# Side-chain substitutions in a minibinder against a GatB/YqeY family protein

Target, a bacterial GatB/YqeY family protein: MSLKQQLKDDLKVAMREKNIVKRDSIRAINTMIKQIEVDERKDLNDADVIKLIQKGIKQREESIAQYKEAGRDELVEKEQGQIDVFNEYMPKQLNDEELEAGLKEIIAAVNAQSMKDIGKVMGQASKKFAGVADGKRINEMTKKILG

Starting design, a 94-residue minibinder: SNEFALDEDGLTPAQREKEKAELAPLFPEMYAEVAQEFPNLTKELVQLLESYDSYVKKGQKKMFFLQLKIILKQFKIAEQQFVQTQIDEKEFLS

Co-folded model of the target and the binder:
């Protein structure tokens, strides 16, 4: 079952259960999907939808920073609630032990010995951990291992 | 009042009145149908617009425009959610 179909089915459940936060979060995802599919005349697959959800999370984190600056704590809570729903549809993220182990494998495979080699490591790590660890976290862990 | 008094952006009182006039299209009577659908957001917008002079006097003009940007964003989100609700209810009932 595709992620688009799962979102459609979950929307119906959220509407029946009157789960406002989940309903509104799924609607936001569906709006992003529809806009891209219309604009690009493309039928998005699961990987495309995951990228859109991740983009939606980043946009909401940026909005939270803005809302905090403006003292709009109620909007911060609303955005965080939507982020929590979006995360339910993301692939499982690596924990620190799993990420460190994976990075050590890459470091050994490219024979990286110091920060001079970080570009080699980041090139492979970004591809290997796409969707399961963000680039800032990968970079910080790589620096910790190589530094 | 002092004709030479400047706000934090260097605007005279006359230039500030021009800036306030540029805010006038945001008052709810120009968006009456949408305003009736979102009465709480409309109240927040009116209250914010009416507070412009207070924000300027406190040297907080940047904060005023930040609050305005946030409220206009909430209107856009609410309108999108309203449209999507009509679509979903039609599909849900069919």

## The site

The site was mostly helical and rich in charged side chains. One part included the target's Lys8, Lys12, Arg16, Asp24 and Arg27, together with the nonpolar Leu11 and Met15. Another ran from Ser63 through Gln66, Tyr67, Glu69 and Ala70 to the loop residue Arg72 and on to Leu75.

The starting binder engaged the site mainly through its second helix. Binder residues from Met63 to Gln74 met the target region around Ala70, while those from Gln81 to Asp88 met the region around Arg27. From the first helix, the binder's Glu44 formed a salt bridge with the target's Arg72.

All structures and binding outcomes described here were computed, and none was measured. Each variant was made from the best design so far and compared with it.

## Variant 1: K69N/Q81K

This pair was predicted to be deleterious. The binder's Gln81 had packed against the target's Asp24 and hydrogen-bonded to its backbone. Lys81 kept the packing and traded the hydrogen bond for a salt bridge, but it also lay near the target's Lys78, whose like charge may have offset the gain. At binder position 69, lysine had only grazed the target's Gln66, and asparagine made no lasting contact. The two effects could not be separated, and the starting design was kept.

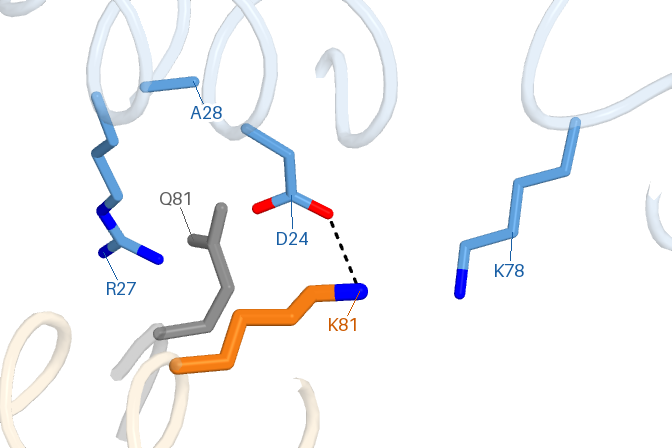
Q81K near the target's Asp24, Arg27, Ala28 and Lys78, with the old side chain in gray, the new one in orange and target residues in blue. In every panel, a dashed line is a polar contact in that particular model; the text follows the consensus of the predictions, so the two can differ.

## Variant 2: L66S

The variant was expected to be a much weaker binder. The binder's Leu66 had rested against the target's Gln66, Glu69 and Ala70, whereas serine made only marginal contact with Ala70. The hydrogen bond from the binder's Gln81 to the target backbone also disappeared. Serine was probably too short to span the gap between the helices, and it was not retained.

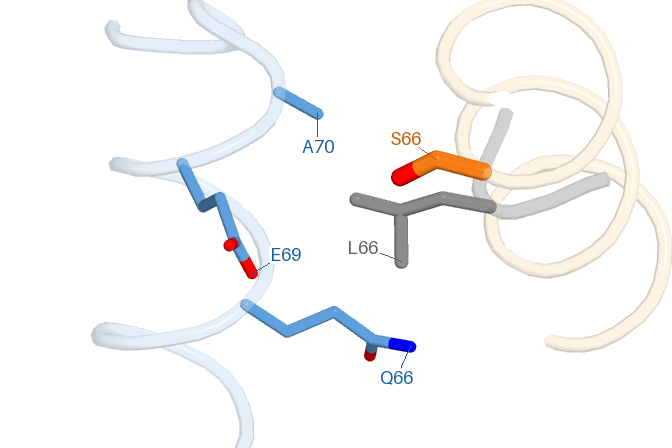
L66S beside the target's Gln66, Glu69 and Ala70.

## Variant 3: Q67V

The predicted effect was strongly negative. The binder's Gln67 had hydrogen-bonded to the backbone of the target's Ala70. Valine has no polar group to do this, and its branched side chain is less suited to a helix. Either could have mattered, but the variant could not be placed reliably on the target, so its contacts were unknown. Gln67 stayed.

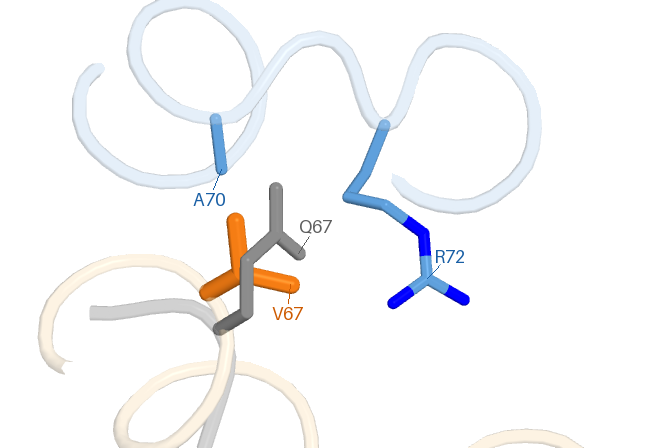
Q67V, overlaid on the earlier design's pose, near the target's Ala70 and Arg72.

## Variant 4: K69A/D88E

Together these substitutions were predicted to be beneficial. The binder's Asp88 had packed on the target's Leu11 and formed a salt bridge with Arg27. Glutamate, longer by one methylene group, kept both interactions and also lay against Arg27, although the binder's Thr85 lost its contacts with that arginine. Ala69, like the lysine before it, only brushed the target's Gln66.

The contacts pointed toward position 88, but this variant alone could not assign the credit. Both substitutions were carried forward in the new best design so far.

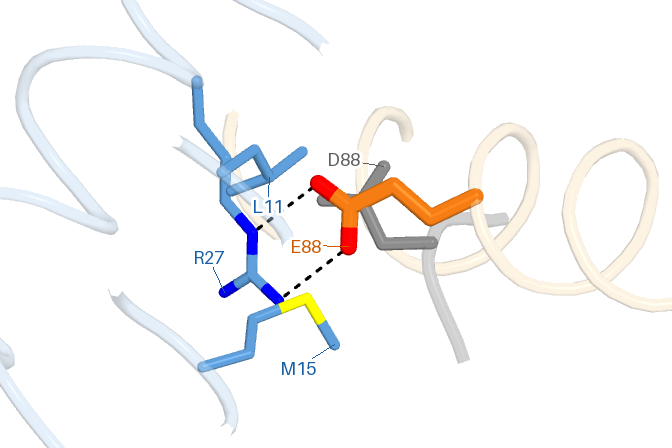
D88E among the target's Leu11, Met15 and Arg27.

## Variant 5: A69V/E88D

This combination was predicted to be very harmful. Back at binder position 88, aspartate kept the salt bridge to the target's Arg27 and touched Leu11 and Met15, but no longer packed against the arginine. The binder's Thr85 regained its contacts with Arg27, while Gln80 and Gln84 lost their packing on the target's Thr31 and Asn30, respectively. Val69 remained at the fringe of the interface, though its poorer fit to a helix may have added a cost. Neither change was kept.

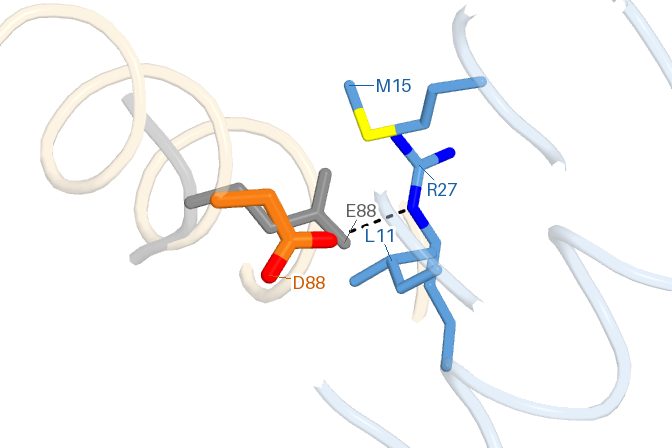
E88D with the target's Leu11, Met15 and Arg27.

## Variant 6: E88W

Tryptophan here was expected to give a far weaker binder. The binder's Glu88 had supplied both packing and a countercharge for the target's Arg27, whereas Trp88 found no stable contact. Nearby, the binder's Gln80 and Gln81 lost interactions too, and a new hydrogen bond from its Gln67 to the target's Arg72 did not compensate. A large, uncharged ring appeared to be a poor substitute for a flexible acid, so Glu88 remained.

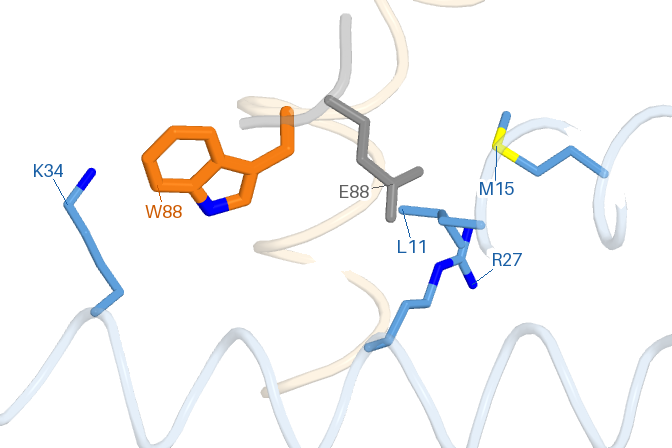
E88W near the target's Leu11, Met15, Arg27 and Lys34.

## Variant 7: F4N/E88D

The predicted effect of this pair was negative. Binder position 4, in a loop, had no persistent contact with the target as either phenylalanine or asparagine. Asp88 again held the salt bridge to the target's Arg27 and touched Leu11 and Met15 without packing on the arginine, and the binder's Gln84 again came away from the target's Asn30. This recurring pattern made the shorter acid the likelier cause. The variant was set aside.

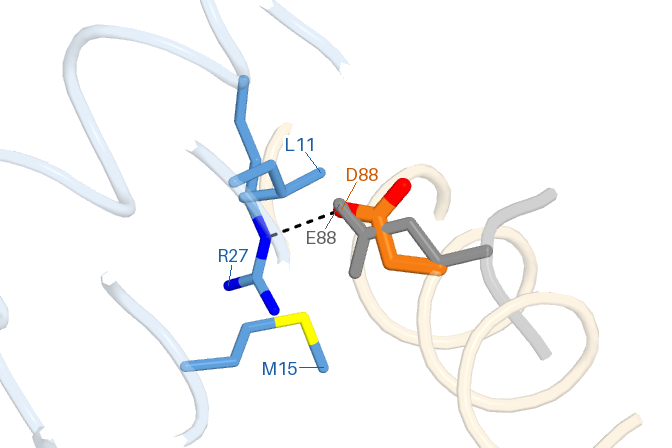
E88D alongside the target's Leu11, Met15 and Arg27.

## Variant 8: L66R

This variant was expected to be a stronger binder. The binder's Leu66 had packed on the target's Gln66, Glu69 and Ala70, and arginine exchanged that packing for a salt bridge with Glu69. Unlike serine, it had the length to reach the target, and its charge complemented the acid there.

Contacts shifted elsewhere as well. The binder's Asp9 gained a hydrogen bond to the target's Gln5, plus packing and a salt bridge with Lys8. Meanwhile the binder's Ile70 left the target's Gln66, and its Gln81 left Asp24. The predicted gain therefore may not have come from the Glu69 salt bridge alone. Arg66 joined Ala69 and Glu88 in the best design so far.

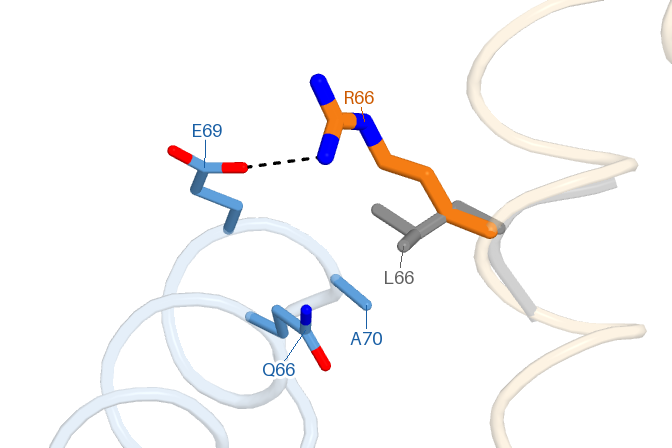
L66R facing the target's Gln66, Glu69 and Ala70.

## Variant 9: E91L/F92W

These substitutions were predicted to be highly deleterious. The binder's Glu91 had packed and formed a salt bridge with the target's Lys8, while Leu91 made no sustained contact. The binder's Phe92 had nestled against the target's Leu11 and Met15 and against Lys8 and Lys12, whose long carbon chains also offer nonpolar surface. Trp92 reached only Leu11 and Lys12.

The binder shifted on the target, and its Asp9 lost contact with the target's Gln5 and Lys8. The missing charge, the larger ring or both could have been responsible. The pair was discarded.

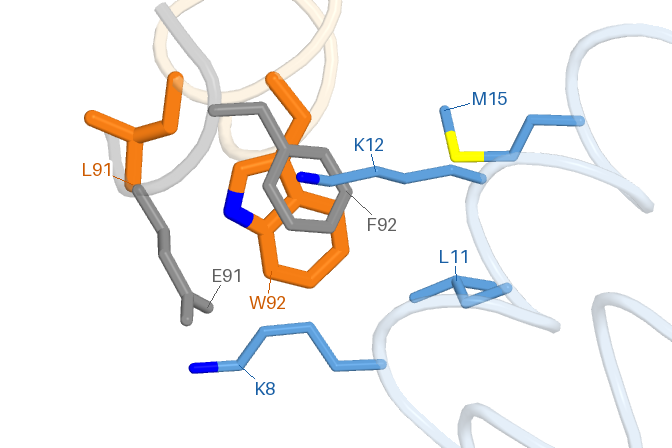
F92W and E91L by the target's Lys8, Leu11, Lys12 and Met15.

## Variant 10: E37K

The charge reversal was predicted to be neutral. Glu37, on the binder's first helix, had no regular partner on the target. Lys37 came near the target's Lys78, and the binder's Glu88 picked up packing on the target's Met15. Any repulsion between the lysines was apparently mild or offset. With no clear gain, Glu37 was retained.

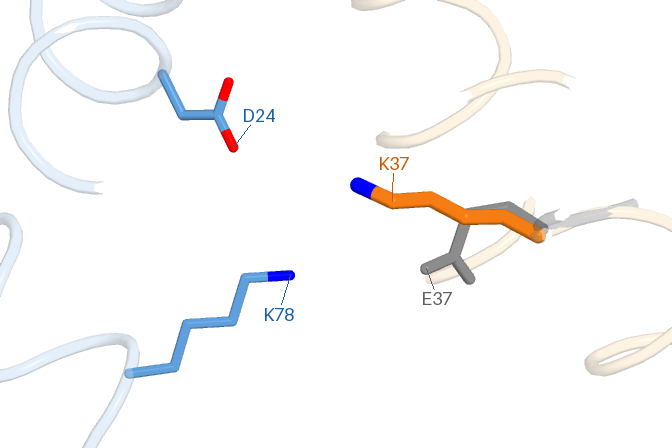
E37K near the target's Asp24 and Lys78.

## Variant 11: D53K/R66L

This pair was predicted to be harmless, though not helpful. Binder position 53 made no consistent target contact with either charge. Leu66 gave up the salt bridge to the target's Glu69 and recovered its packing on Gln66, Glu69 and Ala70. The binder's Ile70 moved from the target's Arg72 to Gln66, and its Gln81 packed on Asp24 again.

Leucine's packing seemed to serve about as well as arginine's charge here, which tempered the result of variant 8. The best design so far kept Asp53 and Arg66.

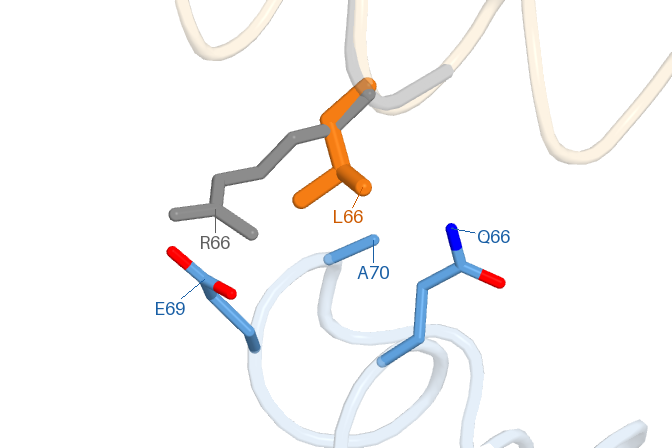
R66L beside the target's Gln66, Glu69 and Ala70.

## Variant 12: K61I/R66L

The variant was expected to bind about as well as the best design so far. Neither lysine nor isoleucine at binder position 61 engaged the target steadily. Leu66 replaced the salt bridge with packing on the target's Glu69 and Ala70, and the neighboring binder residue Met63 gained packing on Glu69. This again suggested that position 66 accepted either kind of interaction, although the accompanying substitution prevented a clean comparison. Neither change was adopted.

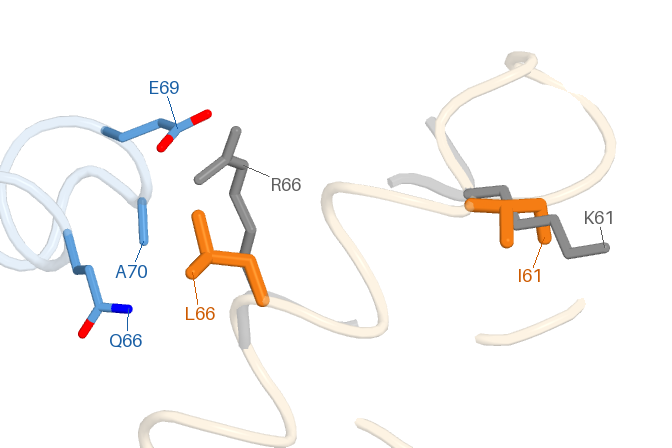
R66L and K61I, shown with the target's Gln66, Glu69 and Ala70.

## Variant 13: L26V/E88D

The predicted effect was large and negative. Leu26, on the binder's first helix, had packed on the target's Met15, and the shorter valine lost that contact. Asp88 kept the salt bridge to the target's Arg27 but packed on Met15 in place of Leu11 and Arg27. The pose moved, and the binder's Asp9 lost its hold on the target's Gln5 and Lys8. Because aspartate had accompanied earlier predicted losses, the cost of Val26 itself was unclear. Both changes were dropped.

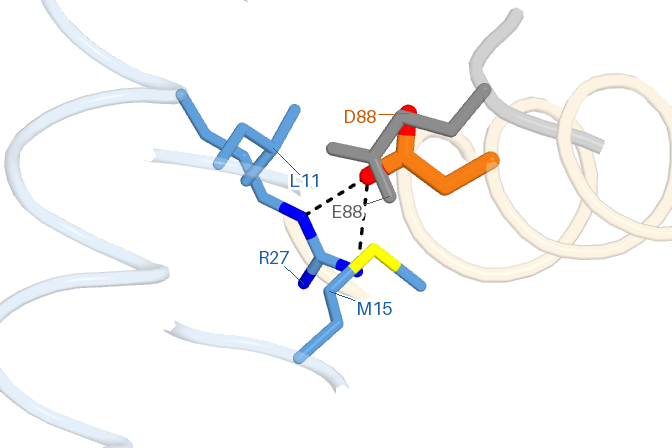
E88D near the target's Leu11, Met15 and Arg27.

## Variant 14: D53K/S94N

These changes were predicted to be neutral. Binder position 53, in the first helix, and position 94, at the chain's end, lacked stable target contacts both before and after. The binder's Gln81 regained packing on the target's Asp24, without evident benefit. The substitutions presumably lay too far outside the interface to matter, and they were not carried forward.

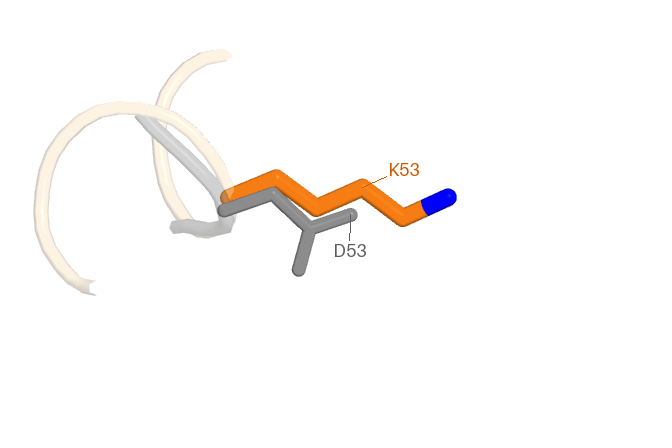
D53K, with no target residue close enough to be drawn.

## Variant 15: E88D

On its own, this substitution was predicted to be strongly deleterious. The binder's Asp88 still formed the salt bridge with the target's Arg27, but packed on Met15 instead of Leu11 and Arg27. The binder's Asp9 also lost its contacts with the target's Gln5 and Lys8.

This variant isolated the effect of side-chain length. In every design with Asp88, the salt bridge was present but packing against the arginine was absent. Glutamate's extra reach probably allowed both at once, which supported D88E as a source of the predicted gain in variant 4. Glu88 was kept.

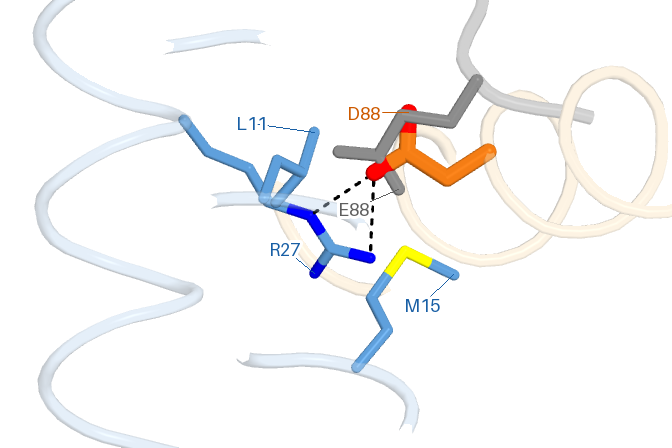
E88D against the target's Leu11, Met15 and Arg27.

## The final design

The best design overall was variant 8, carrying L66R/K69A/D88E. It had a confidently predicted interface and was expected to be a much stronger binder than the starting design.

Final sequence: SNEFALDEDGLTPAQREKEKAELAPLFPEMYAEVAQEFPNLTKELVQLLESYDSYVKKGQKKMFFRQLAIILKQFKIAEQQFVQTQIEEKEFLS

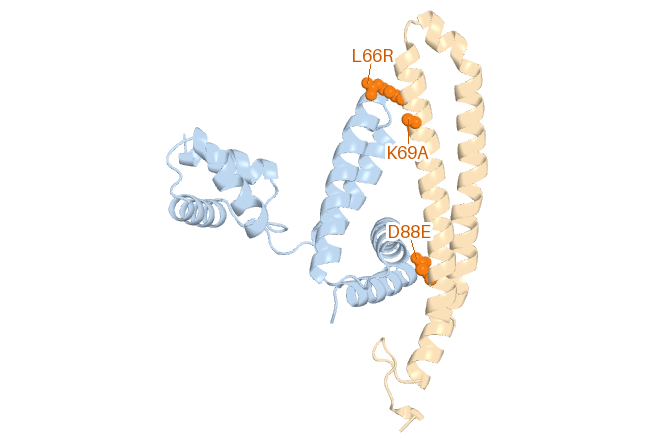
The final complex, with the target in pale blue, the binder in pale orange and the side chains that differ from the start as orange spheres.

## What this target wants from a binder

The predictions favored glutamate at binder position 88, where it could both pair with and pack against the target's Arg27 while touching Leu11. At binder position 66 they favored a side chain long enough to reach the target's Glu69, with arginine preferred in the direct comparison and leucine comparable in other combinations. They also favored keeping the binder's Gln67, which hydrogen-bonded to the target's Ala70 backbone and Arg72.

The binder's Glu91 and Phe92 were favored as a pair, offering an acid for the target's Lys8 and a ring for the patch around Leu11 and Met15. In the final model, the binder's Leu26, Phe27 and Met30 also covered the target's Met15, and its Asp9, Glu19, Glu22, Glu29, Glu33 and Glu44 paired with basic target residues, though none was tested alone.

The predictions disfavored aspartate or tryptophan at binder position 88, serine at 66 and valine at 67, as well as the combinations E91L/F92W and K69N/Q81K. The changes tried at binder positions 37, 53, 61 and 94 appeared to offer little. Overall, the predictions favored side chains that matched the target's charges and had the length to pack against it.